Client: The target is a phospholipase from Corynebacterium, or possibly one domain of it: MIYSLETRDMPGYGNWCGPGHSGPGAPINTLDSLCQKHDKCYGSRGYFACSCDRELVQGIRKNRGKFNGVGENAMALAIATYFNSALCNPLA

My starting minibinder has 75 residues: NPEEYLFKEAKKFKKEIRERSKKQGLSRPEEDFKLFLDVAEYAMEYLEKQGKSEEEAEKILERVLERLKKLIKEN

Co-folded model of the target and the binder:
Amino acid sequence: MIYSLETRDMPGYGNWCGPGHSGPGAPINTLDSLCQKHDKCYGSRGYFACSCDRELVQGIRKNRGKFNGVGENAMALAIATYFNSALCNPLA
Amino acid sequence: NPEEYLFKEAKKFKKEIRERSKKQGLSRPEEDFKLFLDVAEYAMEYLEKQGKSEEEAEKILERVLERLKKLIKEN
């Protein structure tokens, strides 16, 4: 609760990628839309749900051809690398 | 060596984020996620200035991030 207000000043990517980046607003590109889906997945299944993290990584891999430019591709790499082995809740 | 330089900088970013989050109460996953995004942004700007192609820069970044991931798992 208090955390999300404080983290909104932190650097992130787009409207949905990173701490404090949970909208409102439409995703700015394909990668941001995957982050939005992930944020909503956590809202539905619980924070740190392993299934949500797995779906984000799979979505990034599946959509590699749709990422535009160096920035989007670099952020996609960073996000996939982080979530591929992040600690998560295996019961969700 | 750009990879070694970037990994050294990534360790500094980690230290700074850990110190700042003590005041803000960030969870460790949020700290680490932010760290990866910050490192990627910094690295691509640096490697572009070094004259690396996009493909070369992404390969170097991937190696830096994998090393950072291993460092975090040990901490």

Where do they meet?

Consultant: Every structure and binding effect here is computed, not measured. The site combines a largely hydrophobic helical stretch of the target, V70 to S85, with loops carrying M10, P11, G18, P19 and F48. The binder's second helix lays F33, F36, L37 and M44 across it, and its third helix adds L61 and L65. We compare each variant with the template, meaning the best binder so far.

Client: Does Q24L leave the binder binding better or worse than the template?

Consultant: Neither; predicted binding is about equal. In the binder's first helix, Q24 only grazes target M10, and leucine only grazes target L5. Neither side chain has much hold in this pose.

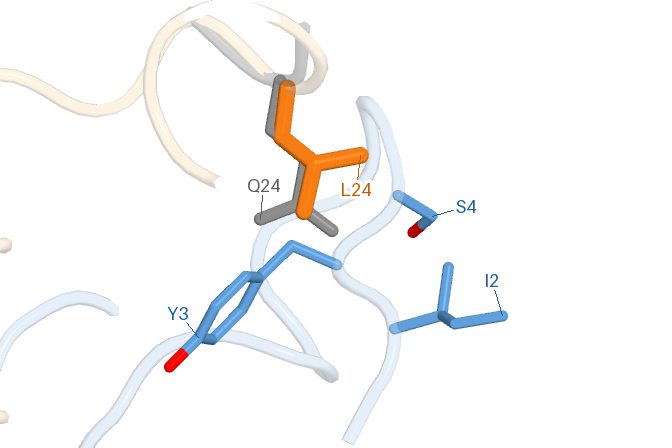
Q24L near target I2, Y3 and S4, with the old binder laid onto the new pose, the old side chain gray, the new one orange and target residues blue. The close-ups each come from a single predicted structure, whose polar contacts are dashed; the text counts only contacts that most of the models share.

Client: If L37W were the only difference, would binding stay the same?

Consultant: No, it is predicted to fall sharply. L37, in the second helix, nestles against target M75 and I79. Tryptophan keeps M75 but trades I79 for target P11, G12 and Y13. The pose shifts, and binder F33 loses target F83. The large ring probably cannot fit without displacing its neighbors.

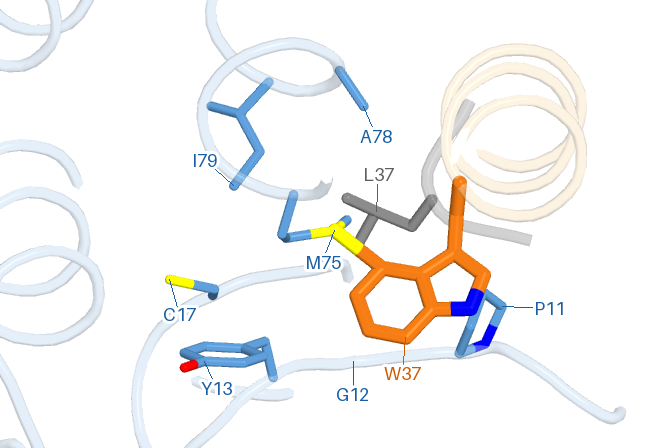
L37W with target P11, G12, Y13, C17, M75, A78 and I79.

Client: Is G25S/D38G worth pursuing?

Consultant: Not for binding, which is predicted to be unchanged. Binder loop position 25 has no lasting target contact either way. In the second helix, D38 brushes target P11, while glycine brushes target R8. Binder A40 picks up target M75, to no evident benefit.

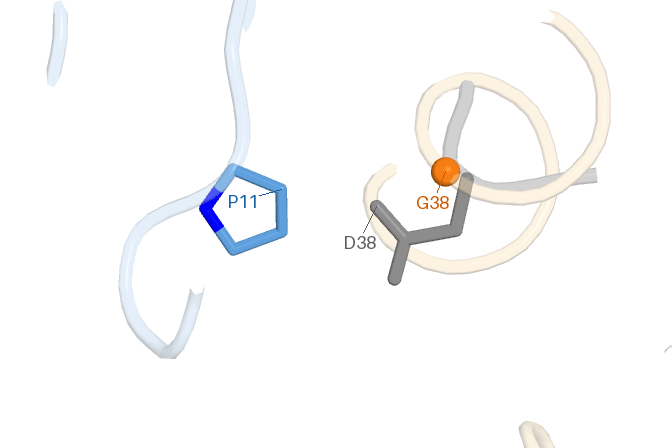
D38G beside target P11.

Client: Should F33D/F36V bind worse than the template?

Consultant: Yes, far worse by prediction. In the second helix, F33 sits among target G18, P19, I79, Y82 and F83, and F36 lies against target T81 and Y82. The variant cannot be placed reliably on the target. Putting a charge into a greasy pocket and shrinking the adjacent side chain could both hurt, but we cannot separate them.

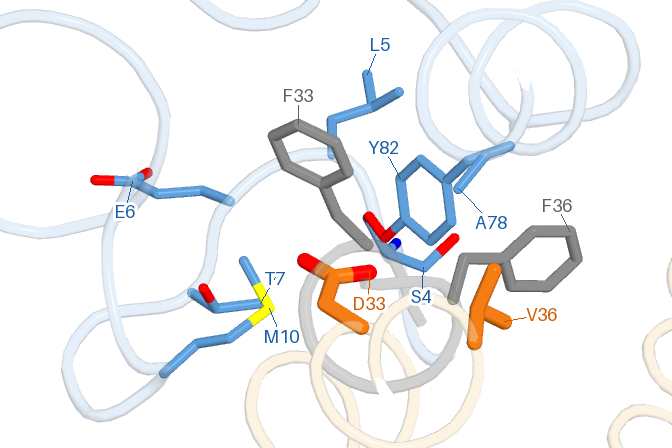
F33D/F36V with target S4, L5, E6, T7, M10, A78 and Y82.

Client: Judge E66L: does binding drop?

Consultant: No, it holds steady in the prediction. Leucine firms up this third-helix position's faint contact with target T81. Binder K69 gains hydrogen bonds to the backbone of target T81 and N84 but leaves target S85. This rearrangement at the rim brings no net gain.

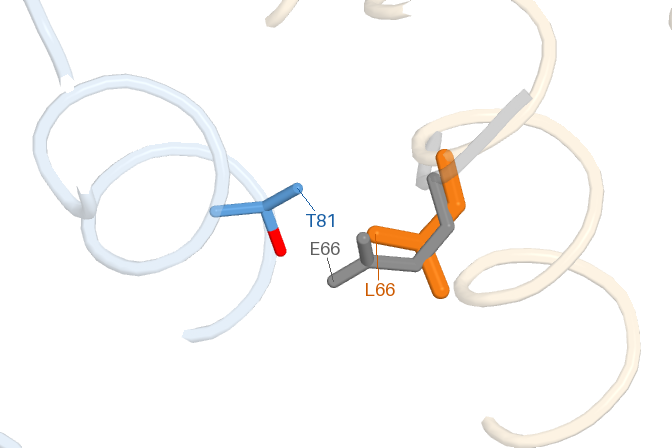
E66L beside target T81.

Client: Is binding preserved, improved or reduced following K34A?

Consultant: Improved, according to the prediction, so this becomes the template. K34, in the second helix, rests on target M10 and P11; alanine meets target P11 and P19. The first helix also engages: binder I17 reaches target M10 and P11, and binder R20 hydrogen-bonds to the backbone of target D9, though binder L65 loses target T81. Removing the long, charged side chain plausibly lets this nonpolar loop settle closer.

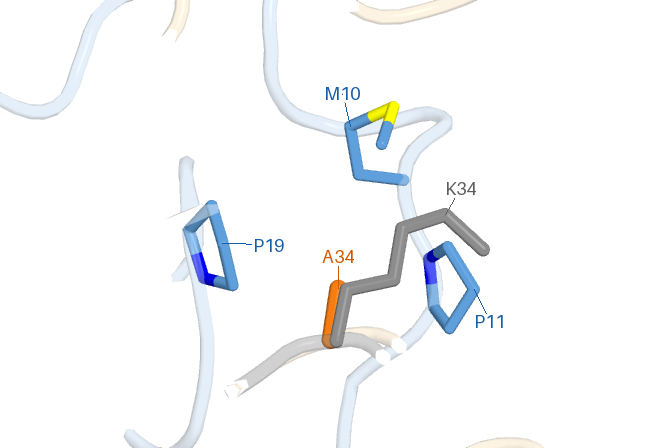
K34A with target M10, P11 and P19.

Client: Does Q24K bind better or worse than that template?

Consultant: Neither; the two are expected to bind about equally. Binder Q24 now touches target E6, T7 and M10, hydrogen-bonding to the backbone of E6 and T7. Lysine gives up T7 and forms a salt bridge with target D9, which may be a roughly even exchange.

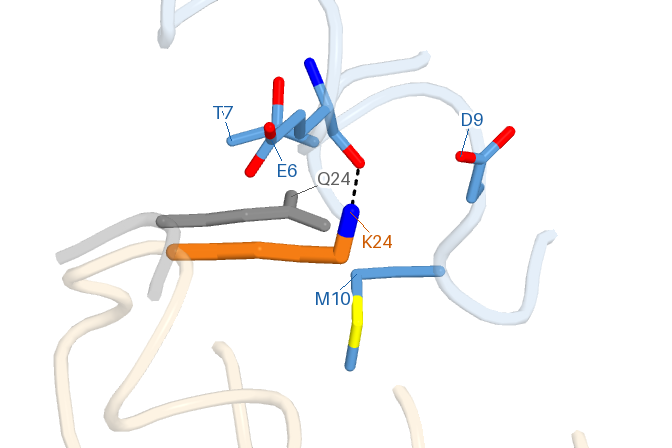
Q24K with target E6, T7, D9 and M10.

Client: With D38I as the only difference, would binding remain the same?

Consultant: No, it is predicted to increase, and D38I joins K34A in the template. Both side chains contact target P11, so the partner is unchanged. I infer that a branched hydrocarbon suits the proline ring better than a carboxylate does. Glycine, in the earlier paired variant, also removed the charge but offered no such surface.

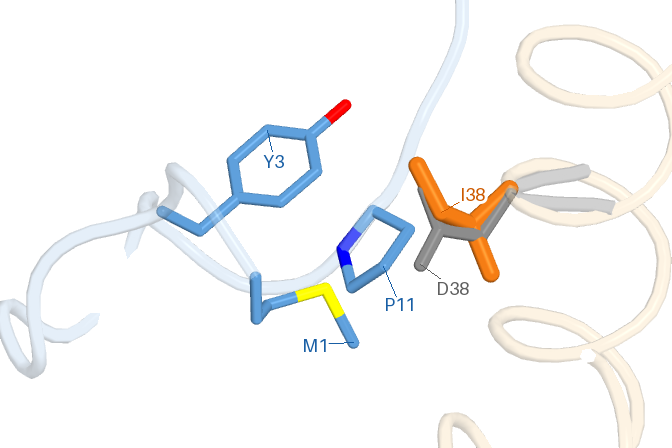
D38I with target M1, Y3 and P11.

Client: Is E62D worth pursuing for binding?

Consultant: No, predicted binding stays level. The shorter acid in the third helix still reaches target L77, so the extra length seems dispensable. Binder F13 gains a contact with target Y3 without apparent benefit.

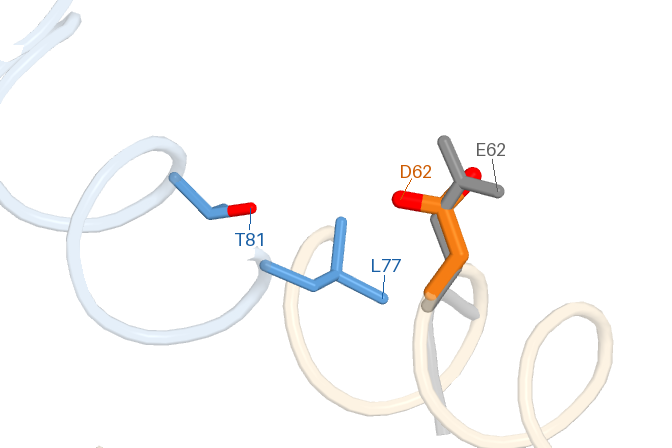
E62D with target L77 and T81.

Client: We are deciding what to keep. Should Y5F bind worse?

Consultant: No, it should bind about the same. This first-helix position makes no stable target contact with or without the hydroxyl. Elsewhere, binder Q24 loses its hydrogen bond to target E6 and binder E41 leaves target M75, at no evident cost.

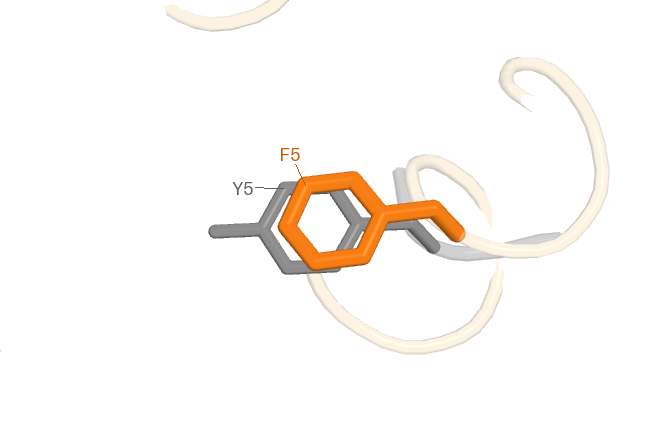
Y5F, with no target residue close enough to draw.

Client: Does binding drop with E55K?

Consultant: No, it is expected to hold steady. Neither side chain at this third-helix position engages the target, which probably explains why reversing the charge matters so little. Neighboring binder E54 does slip off target V70.

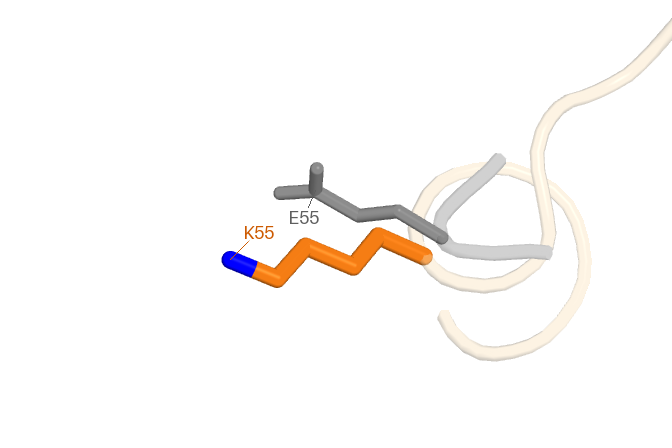
E55K, with no target residue near enough to show.

Client: Does L61Y preserve, improve or reduce binding?

Consultant: It preserves predicted binding. Tyrosine keeps the third-helix leucine's contacts with target A74 and L77 and adds a hydrogen bond to the A74 backbone. There seems to be room for a ring, but the new bond may only repay the hydroxyl's lost bonds to water.

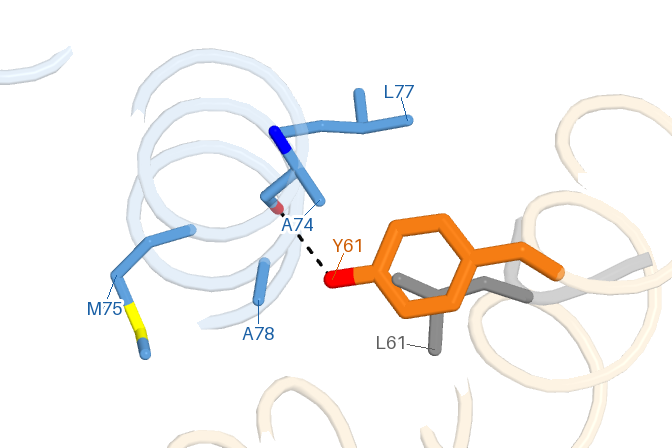
L61Y with target A74, M75, L77 and A78.

Client: Tell me whether Q24L/E54D binds better or worse.

Consultant: Better, by prediction, and both changes enter the template. Binder Q24 touches target T7 and hydrogen-bonds to the backbone of target E6; leucine instead spreads across target L5, E6, T7 and M10. In the third helix, D54 keeps the glutamate's contact with target V70. Leucine's broader nonpolar contact is a tempting explanation, but Q24L alone made no difference in the starting binder and E54D is untested alone, so neither can take the credit.

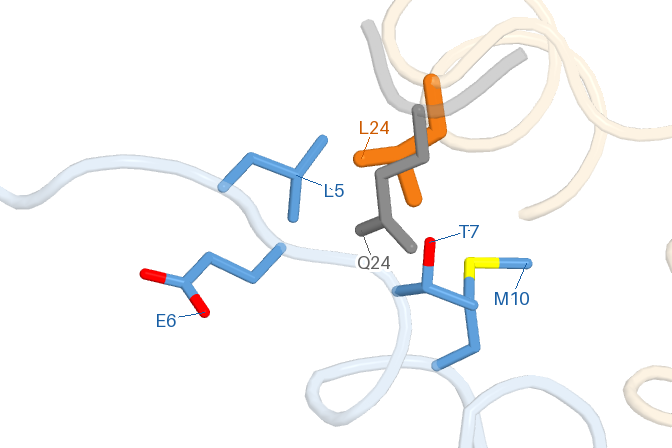
Q24L with target L5, E6, T7 and M10.

Client: If only S21A/L26F differed, would binding remain the same?

Consultant: Yes, it is predicted to stay about the same. In the first helix, A21 meets target M10 more fully than serine does. In the binder's loop, F26 keeps leucine's contact with M10 and adds target P19 and G20. However, binder L24 trades target E6 and T7 for D9, and binder D32 leaves target Y82, so gains and losses may cancel.

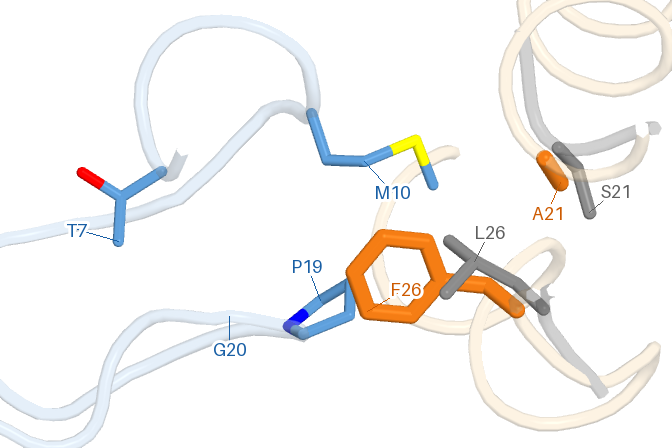
S21A/L26F with target T7, M10, P19 and G20.

Client: Is M44L/L65I worth pursuing?

Consultant: No, it is predicted to bind worse. In the second helix, L44 keeps methionine's partners, target V70 and A74. In the third, I65 keeps target A78 but exchanges L77 for T81. Both new side chains branch closer to the backbone and may fit less comfortably, though either change could be responsible.

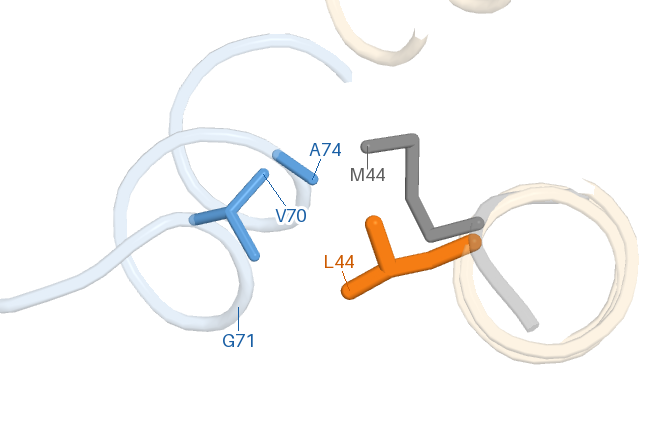
M44L with target V70, G71 and A74.

Client: Should L26F/D32N bind worse than the template?

Consultant: No, about the same is expected. Binder F26 again extends from target M10 to P19 and G20, while asparagine loosens second-helix position 32's contact with target Y82. Binder I17 loses target M10, and binder K23 and L24 lose target L5. In both pairings, the larger ring comes with contacts lost elsewhere.

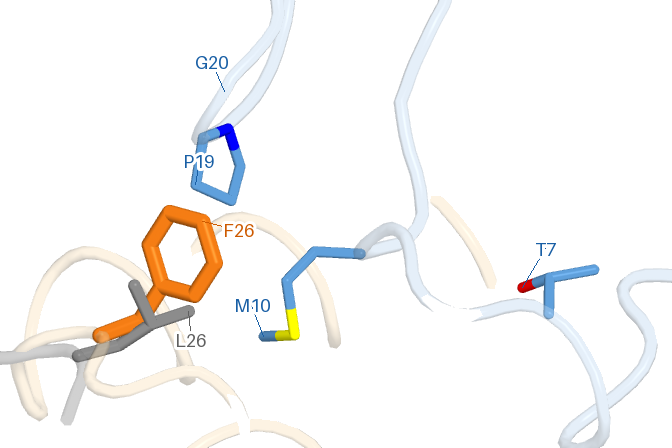
L26F with target T7, M10, P19 and G20.

Client: Judge L24Q/F33M: does binding drop?

Consultant: Yes, the predicted drop is large. Restoring glutamine at binder position 24 replaces leucine's broad contact with a light touch on target R8 and M10, and binder I17 and K23 also lose contacts. Binder M33 keeps phenylalanine's partners, target G18, I79, Y82 and F83, but a flexible chain may fill that aromatic pocket less well than a ring. The loss cannot be pinned on either change alone.

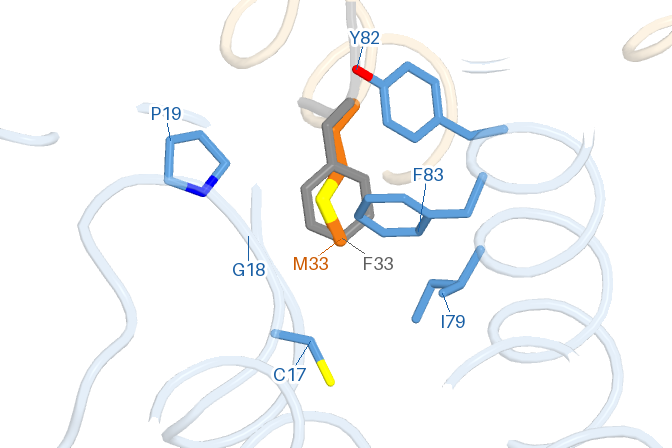
F33M with target C17, G18, P19, I79, Y82 and F83.

Client: Is binding preserved, improved or reduced following E9I/E58L?

Consultant: Preserved, in the prediction. Binder position 9, in the first helix, stays clear of the target. In the third helix, E58 skims target V70, N73, A74 and L77, while leucine sits more firmly on V70, N73 and A74. The contacts do not explain why that brings no gain.

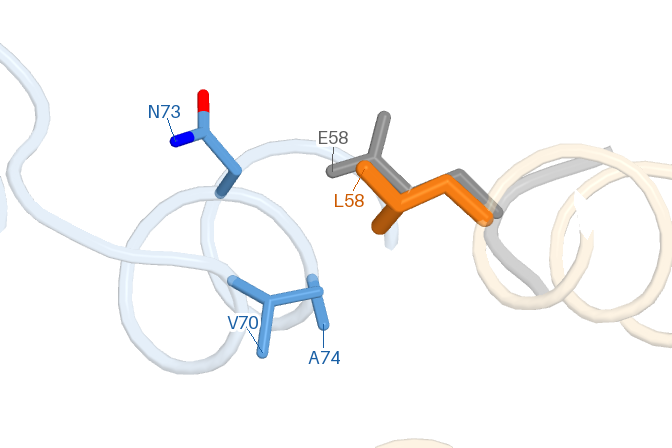
E58L with target V70, N73 and A74.

Client: Which design comes out best overall?

Consultant: The one carrying Q24L/K34A/D38I/E54D, which is predicted to bind far better than the start, with a confidently modelled interface.

Its sequence is: NPEEYLFKEAKKFKKEIRERSKKLGLSRPEEDFALFLIVAEYAMEYLEKQGKSDEEAEKILERVLERLKKLIKEN

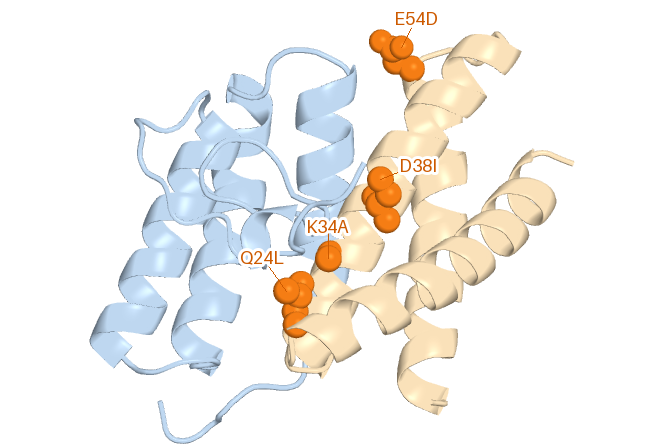
The final complex, with the target pale blue, the binder pale orange and side chains that differ from the start as orange spheres.

Client: So what does this target want from a binder?

Consultant: The predictions favor a hydrophobic core along the target's helix. Keep binder F33 among target G18, I79, Y82 and F83, with F36 against target T81 and Y82. Both variants replacing F33 fare far worse, though each carries another change. Binder position 37 suits leucine, against target I79. Binder M44 and L65 are best left to cover target V70, A74, L77 and A78, while position 61 accepts leucine or tyrosine.

The clearest predicted gains lie along the target's loop at M10 and P11: a small alanine at binder position 34 and a branched, nonpolar isoleucine at 38. Leucine at 24, covering target L5 and M10, is favored together with aspartate at 54, beside target V70.

The predictions argue against tryptophan at binder position 37, lysine at 34, aspartate at 38, and the M44L/L65I pairing. Changes away from the interface make little difference, and an extra rim contact, hydrogen bond or salt bridge is no assurance of stronger predicted binding.